# A nanobody on the helical face of a carboxymuconolactone decarboxylase-like protein

The surface this nanobody covers is a group of short helices and their connecting loops, where nonpolar side chains mingle with charged ones and stretches of backbone lie exposed. It belongs to a carboxymuconolactone decarboxylase-like domain-containing protein. All structures and binding effects described here come from computation, and none is an experimental measurement.

Target sequence: MESLKEISPDFARYLIEFPFGDIYARPGLDLRQREIATIAALTALGNARPQLEVHIAAGLNVGLSQQEIIEIVMQMAVYAGFPAAINGLNAAKTVFDRHPTS

Starting nanobody: QVQLVESGGGSVQAGGSLRLSCVASGDTGYILVMGWFRQAPGKEREGVAALLTLYGRTYYADSVKGRFTVSLDNAKNTVYLQMNSLKPEDTALYYCAAGKRVSTGLLQPEKYDYWGQGTQVTVSA

Here is the predicted structure of the unmutated complex.
Amino acid sequence: MESLKEISPDFARYLIEFPFGDIYARPGLDLRQREIATIAALTALGNARPQLEVHIAAGLNVGLSQQEIIEIVMQMAVYAGFPAAINGLNAAKTVFDRHPTS
Amino acid sequence: QVQLVESGGGSVQAGGSLRLSCVASGDTGYILVMGWFRQAPGKEREGVAALLTLYGRTYYADSVKGRFTVSLDNAKNTVYLQMNSLKPEDTALYYCAAGKRVSTGLLQPEKYDYWGQGTQVTVSA
Repeated sequence: MESLKEISPDFARYLIEFPFGDIYARPGLDLRQREIATIAALTALGNARPQLEVHIAAGLNVGLSQQEIIEIVMQMAVYAGFPAAINGLNAAKTVFDRHPTS
Repeated sequence: QVQLVESGGGSVQAGGSLRLSCVASGDTGYILVMGWFRQAPGKEREGVAALLTLYGRTYYADSVKGRFTVSLDNAKNTVYLQMNSLKPEDTALYYCAAGKRVSTGLLQPEKYDYWGQGTQVTVSA
């Protein structure tokens, strides 16, 4: 985020304002539900591991449990195949190792 | 429809510590940012600390960096402000605030949608 401000301040602003000022601010889905959808989408894409790790951590912050995140990622094996789901589970393990259950 | 209730204010001597709490109720699942603000008599309300609920990232005014810590307990819908090494200049009415969107300027009061009633902090020399 901070590094992008030096390369393109407009893009860094858009990256904050459109997702979190406009889309996430819409009624109808709360932050927990939004992170469920985001984690699923990033897992299925398969090429956005840094963003997937960010959003797994965000999911924990807004009240998703580790087990809930595992279920979200595992479900993507149905739609994106086992390689994407395995990569997603590895990303989740990396984040969980940084956020041990207390 | 979010209600914010602050507590933990009081009087303390310079160098002391206080912990403020702010309990959020209502539609709290839509809150993307929580902030602490303060207003001394005759001054404009100023931002003290902010926390992005999604990422846990914190921001502080320069005057309180290293002395104040904001944190969130999601299970209790409660944001805290731990205030250490208090100075007489920290004397103010402290407000909790919440916002449903994130933009630049997280220490600007106009960026927040919901406000508490405030809790008084008095630091004597």

Residues are numbered sequentially along each chain, without an antibody numbering scheme. Each variant is built from and compared with the parent, the best design up to that point. Substitutions are always in the binder.

## CDR1 and its neighboring loops

The G29->L variant is predicted to keep its affinity. In CDR1, the binder's G29 makes a backbone-to-backbone hydrogen bond with target L31. Leucine preserves it and adds contact with target D30 and V62, while binder V102 gains a backbone bond to target G21. These additions bring no evident benefit, and the parent keeps its glycine.

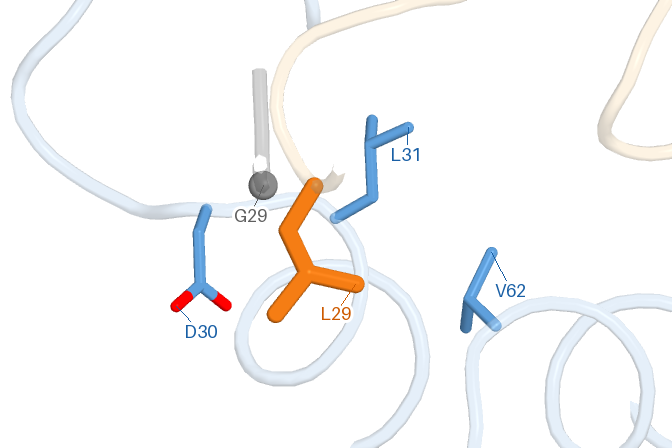
G29->L beside target D30, L31 and V62, with the old side chain in gray, the new one in orange and target residues in blue. These views use one predicted model apiece and draw its polar contacts as dashes; the discussion ignores those that don't recur across predictions.

Predicted binding by the variant with L32->Y and R101->K trails that of the parent. The binder's L32, in CDR1, rests against target F20, Y24 and L31, while R101, in CDR3, lies on target G21 and hydrogen-bonds to its backbone. The variant cannot be placed reliably on the target. Tyrosine may be too bulky, or lysine a poor replacement for arginine's guanidinium group, but the two effects cannot be separated.

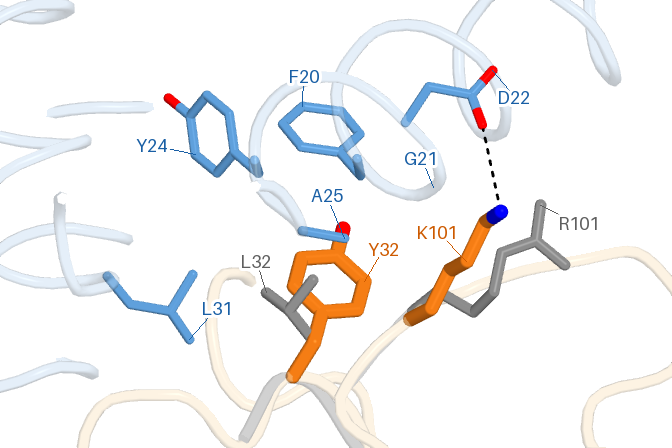
R101->K and L32->Y, shown with target F20, G21, Y24 and L31.

Y30->V, L54->R and V102->M, placed together in the parent, shift predicted binding unfavorably. All three CDRs are affected: binder Y30 covers target P27, L29 and D30; L54 sits among target F20, Y24, E35 and A58; and V102 meets target I16 and F20. No dependable bound structure emerges. Putting a charge into the largely nonpolar site at 54 is one possible cause.

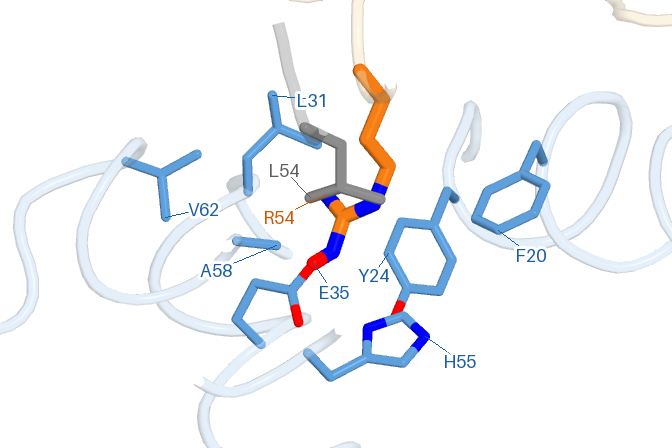
L54->R among target F20, Y24, E35 and A58.

If Y30->L, R101->G and V102->L are introduced, binding is expected to weaken. The binder gives up its ring over the target's P27 loop and its entire side chain at target G21, while the residue facing target I16 and F20 grows. The binding mode becomes uncertain, and no single substitution can be blamed.

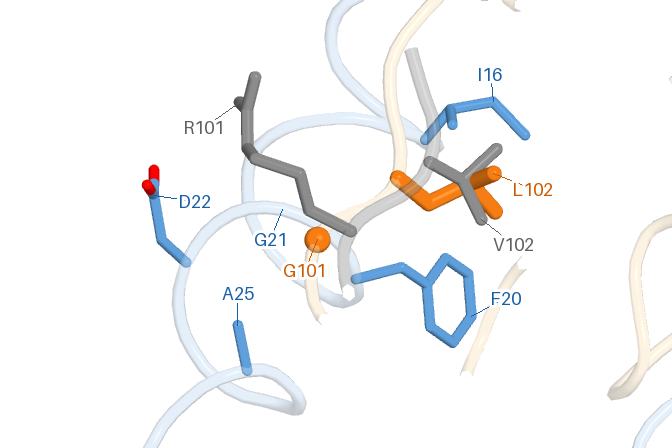
V102->L and R101->G near target I16, F20 and G21.

## CDR3 and CDR2 on either side of target F20

Set against the parent, R101->Y underperforms in the prediction. It leaves no trustworthy model of the complex, and this time the change at 101 stands alone. A rigid aromatic side chain apparently cannot stand in for the flexible, positively charged arginine, which bonds to the target's G21 backbone and lies near the acidic D22.

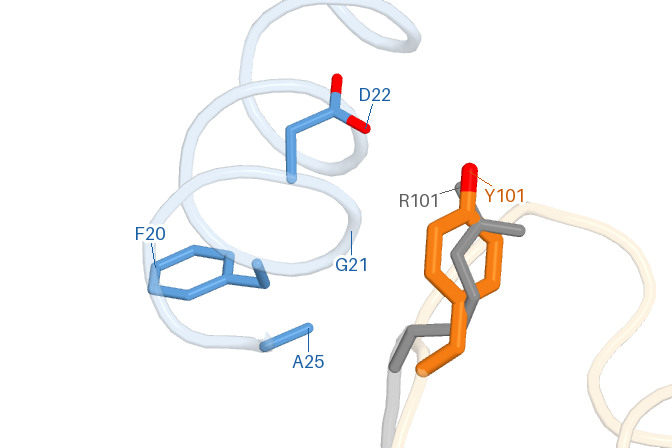
R101->Y with target F20, G21, D22 and A25.

The L54->T variant loses predicted affinity. The parent's leucine in CDR2 touches target F20, Y24, E35 and A58, and its backbone hydrogen-bonds to target N61. With threonine, the binder finds no well-defined position. This shorter, more polar side chain probably leaves the hollow between the helices underfilled.

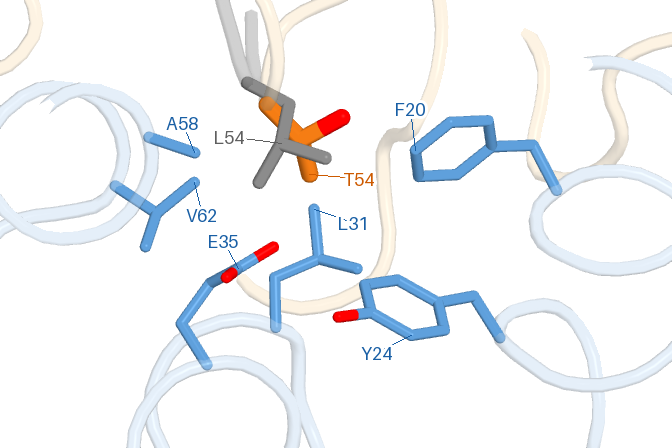
L54->T surrounded by target F20, Y24, E35 and A58.

Modelled binding by the variant with L32->G, T53->E and G56->L resembles that of the parent. Glycine at 32 loses target F20 and Y24 and only grazes L31. In CDR2, glutamate at 53 stays as peripheral as threonine, and leucine at 56 settles against target N61. Binder V102 loses target I16 but gains a backbone bond to G21. Either gains offset losses or leucine at 32 contributes little; the parent is retained.

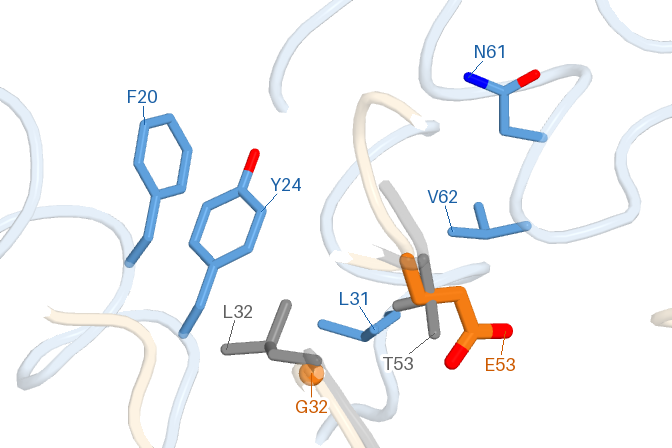
L32->G and T53->E with target F20, Y24, L31, N61 and V62.

R101->M moves predicted binding in an unfavorable direction. Methionine is long and flexible like arginine, but it has no charge and cannot donate a side-chain hydrogen bond to the target's G21 backbone. The placement is again unreliable, suggesting that arginine's polar tip matters in addition to its reach.

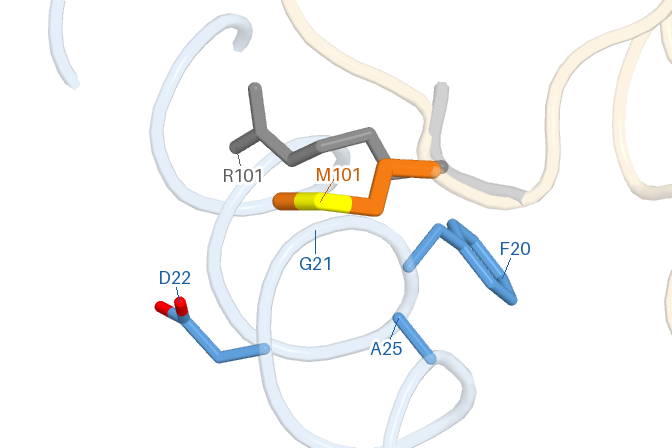
R101->M near target F20, G21, D22 and A25.

## The patch around target F20, V54 and A58

If Y55->F and T104->V are introduced, binding is predicted to improve greatly. Phenylalanine at CDR2 position 55 keeps tyrosine's contacts with target F20, V54 and A58 and adds H55. In CDR3, T104 has no consistent partner, whereas valine lies against target R13 and E17 and makes a backbone hydrogen bond to E17. Binder L32 meanwhile loses target F20 and Y24. Both substitutions remove a hydroxyl, which may make burial easier, though this variant does not apportion the gain. It becomes the parent.

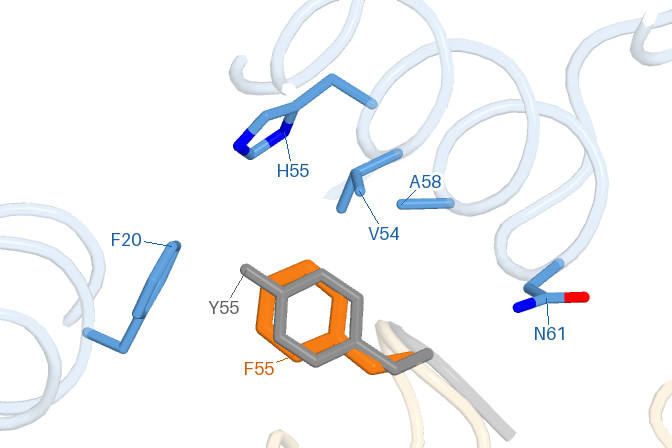
Y55->F against target F20, V54, H55 and A58.

Compared with this parent, T53->R matches it in predicted binding. Threonine only brushes target L31 and N61, and the much longer arginine does the same, adding a faint contact with V62. The position seems to tolerate charge because it is so little engaged. Threonine stays.

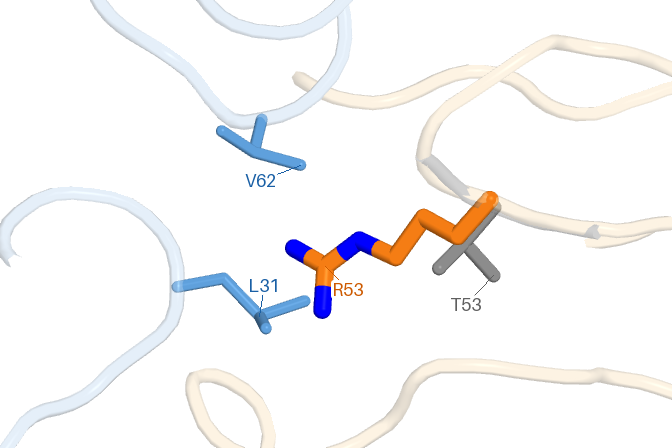
T53->R beside target L31 and V62.

The L32->Q variant gains predicted affinity. Leucine in this parent touches only target L31. Glutamine keeps that contact, reaches F20 and hydrogen-bonds to its backbone, while binder L54 picks up target V62. The amide plausibly satisfies a backbone group that leucine cannot pair with. Q32 is carried forward.

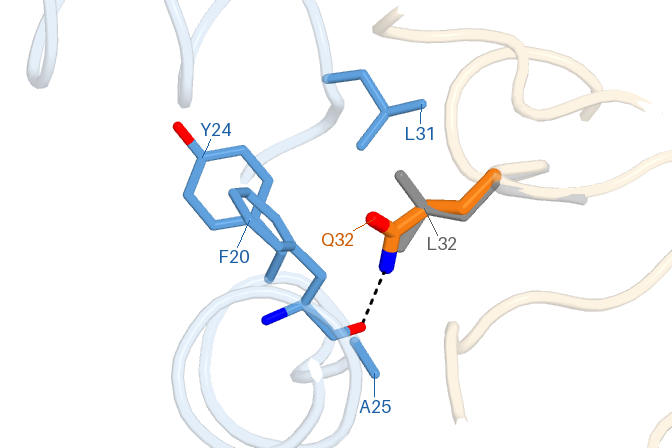
L32->Q with target F20, Y24, A25 and L31.

Computed binding by the variant with L54->M, F55->Y and S103->K falls short of the parent's. Methionine trades target F20 for L31, and tyrosine loses target H55. Lysine in CDR3 keeps serine's contact with target E17 and forms a salt bridge with D22, but the bridge that binder R101 makes to D22 in this parent disappears. The new charge pair may merely replace the old one.

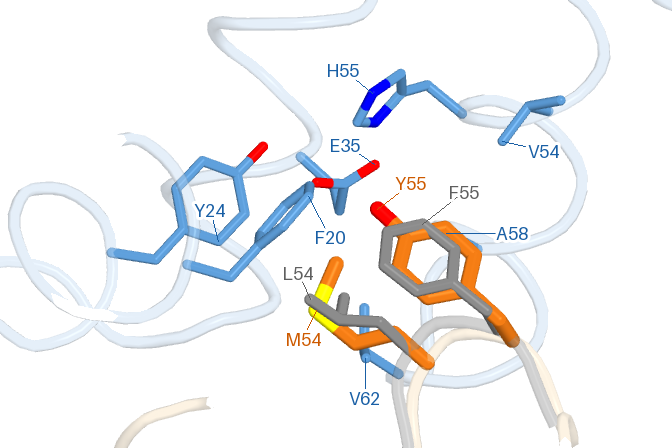
L54->M and F55->Y among target F20, Y24, V54, H55 and A58.

G56->P, R101->L and V104->Y together shift modelled binding for the worse. Proline, like glycine, only skims target N61. Leucine at 101 moves onto target I16 and F20, abandoning G21, D22 and A25, and tyrosine at 104 loses valine's hold on target R13 and E17. Binder V102 also loses its backbone bond to target F20. Binder Y30 and L54 gain contacts, but these apparently do not make up for a displaced CDR3.

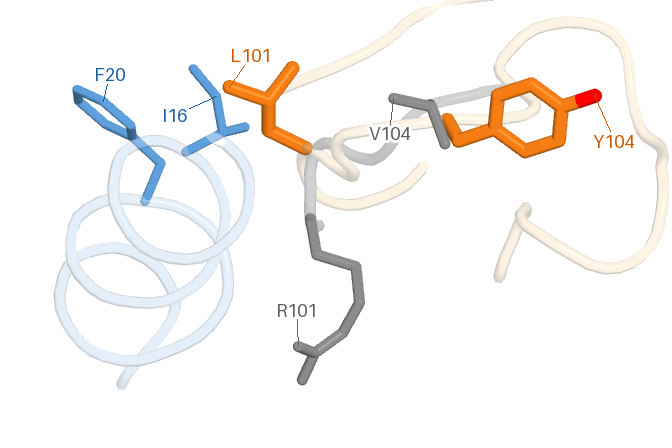
R101->L and V104->Y with target I16 and F20, the old binder being laid onto the new pose.

If F55->Y is introduced alone, predicted binding weakens. The ring still meets target F20, V54 and A58 but no longer H55. This reversal isolates the hydroxyl, which probably costs energy to bury or keeps the ring from seating fully. It supports a contribution from phenylalanine to the earlier gain with Y55->F and T104->V.

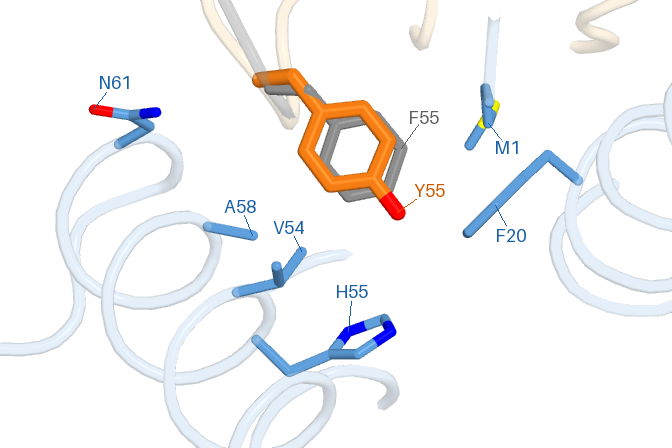
F55->Y with target F20, V54, H55 and A58.

The combination of Y30->W, L54->I and F55->A underperforms the parent by a wide predicted margin. Tryptophan keeps target L29 and D30 and adds a hydrogen bond to the L29 backbone, while isoleucine exchanges target E35 for L31. Alanine loses all of the ring's contacts and only grazes target N61. Backbone-directed bonds from binder N74 to target N61 and from V102 to target F20 also vanish. The emptied site at 55 is a likely cause, although it is not isolated here.

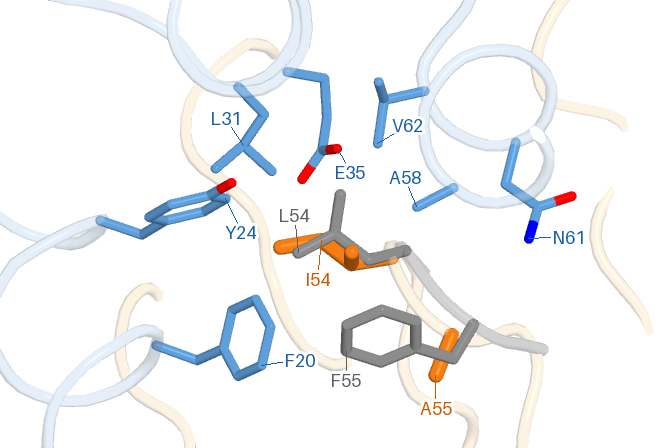
L54->I and F55->A near target F20, Y24, A58 and N61.

## CDR3 along the target helix, and the CDR2 rim

The variant with Q32->N, T53->V and V102->L gains affinity in the prediction. The shorter asparagine loses target F20, including the hydrogen bond, and keeps L31. Valine at 53 remains marginal. Leucine at 102 retains both its packing and its backbone bond to target F20 but loses I16 and the bond to G21. Binder Y30 gains a bond to the target's G28 backbone, while L54, F55 and R101 each shed a contact. The contacts do not explain the improvement. All three substitutions pass into the parent.

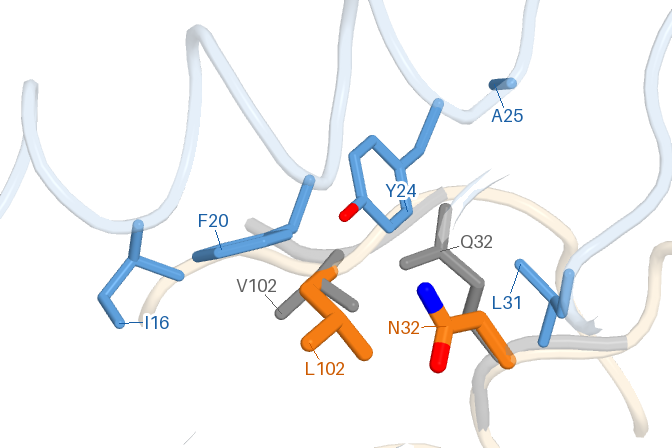
V102->L and Q32->N with target I16, F20, Y24 and L31.

Predicted binding by the variant with R57->V, R101->I and L102->V lags behind that of the parent. Binder R57, in CDR2, is only loosely associated with target M1 and E2, and valine has no lasting contact. Isoleucine still touches target G21 but cannot hydrogen-bond to it through its side chain. Valine at 102 keeps leucine's interactions with target F20, and binder F55 regains target H55. The loss fits the other replacements of R101, though the companion substitutions may share the blame.

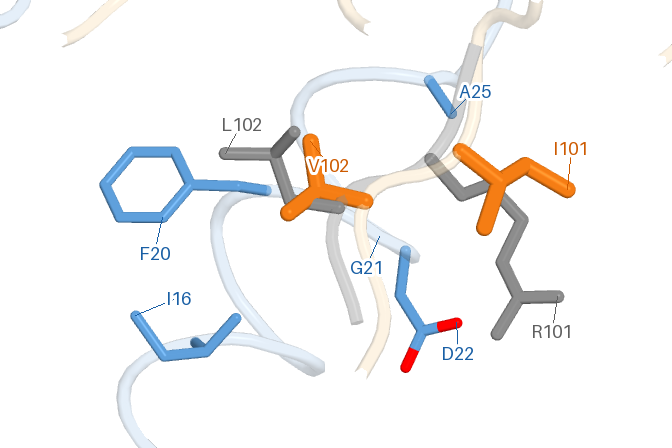
L102->V and R101->I near target I16, F20, G21 and D22.

F55->D, placed in the parent, shifts predicted binding sharply downward. Aspartate leaves target F20, V54 and A58 and makes only slight contact with N61. Small gains at binder N32, V53 and L102 do not compensate. A short, charged side chain can neither fill this nonpolar patch nor shed its water cheaply, which probably accounts for the size of the loss.

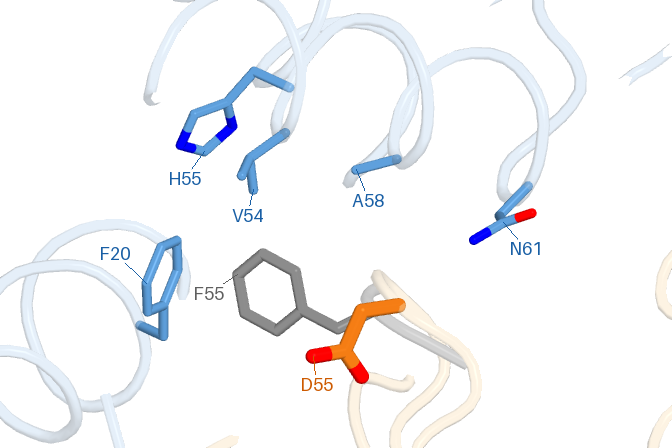
F55->D with target F20, V54, A58 and N61.

If V53->S, L102->I and S103->K are introduced, binding is expected to decline. Serine stays at the margin, isoleucine keeps the interactions with target F20 and adds I16, and lysine keeps target E17 while forming a salt bridge with D22. The extra contacts leave the decline unexplained, although neither variant carrying K103 is predicted to benefit.

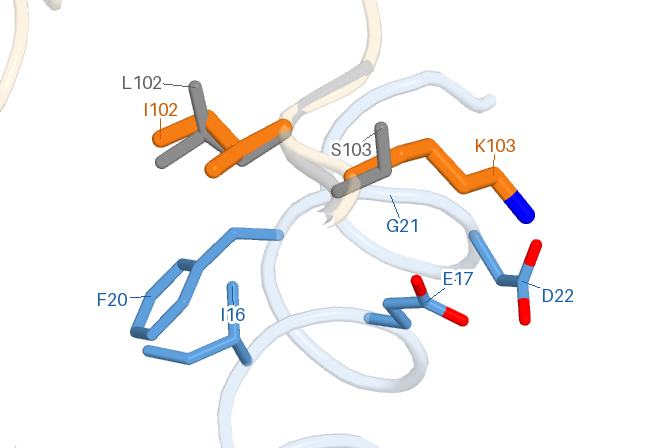
L102->I and S103->K with target I16, E17, F20 and D22.

## What the target asks of a binder

The best design carries L32->N, T53->V, Y55->F, V102->L and T104->V. Its modelled interface is well defined, and it is predicted to bind far better than the starting nanobody.

Its sequence: QVQLVESGGGSVQAGGSLRLSCVASGDTGYINVMGWFRQAPGKEREGVAALLVLFGRTYYADSVKGRFTVSLDNAKNTVYLQMNSLKPEDTALYYCAAGKRLSVGLLQPEKYDYWGQGTQVTVSA

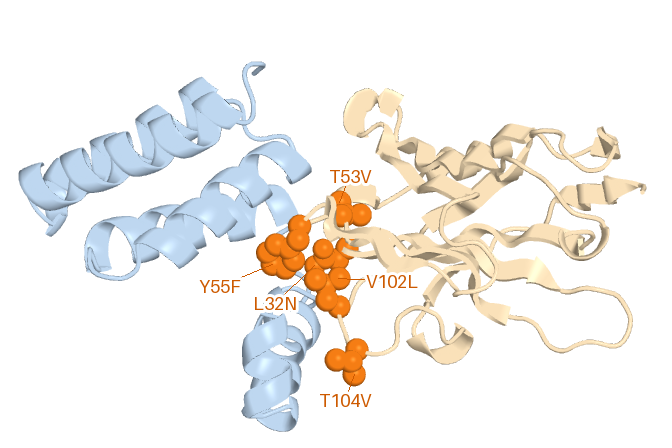
The whole final complex, with the target in pale blue, the binder in pale orange and side chains that differ from the start as orange spheres.

The predictions favor a nonpolar CDR2 core around target F20. Binder position 54 suits leucine, which fills the space by target Y24, E35 and A58 while its backbone bonds to N61. Position 55 suits phenylalanine against target F20, V54 and A58. Threonine at 54 and tyrosine or aspartate at 55 each lower predicted affinity on their own.

In CDR3, the predictions favor arginine at 101, bonded to the target's G21 backbone; every variant replacing it fares worse. The best design follows it with an aliphatic residue at 102 that keeps a backbone bond to target F20, serine at 103 against target E17, and valine at 104 against target R13 and E17. These three preferences are less certain, since none is tested singly.

In CDR1, binder G29 and Y30 hold the target's loop from P27 to L31, and an amide side chain is favored at 32. Framework residue N74 adds a bond to the target's N61 backbone. Positions 29 and 53 tolerate larger side chains without predicted gain. Above all, the predictions advise against removing R101, making the CDR2 core smaller or more polar, and assuming that an added contact or salt bridge will strengthen binding.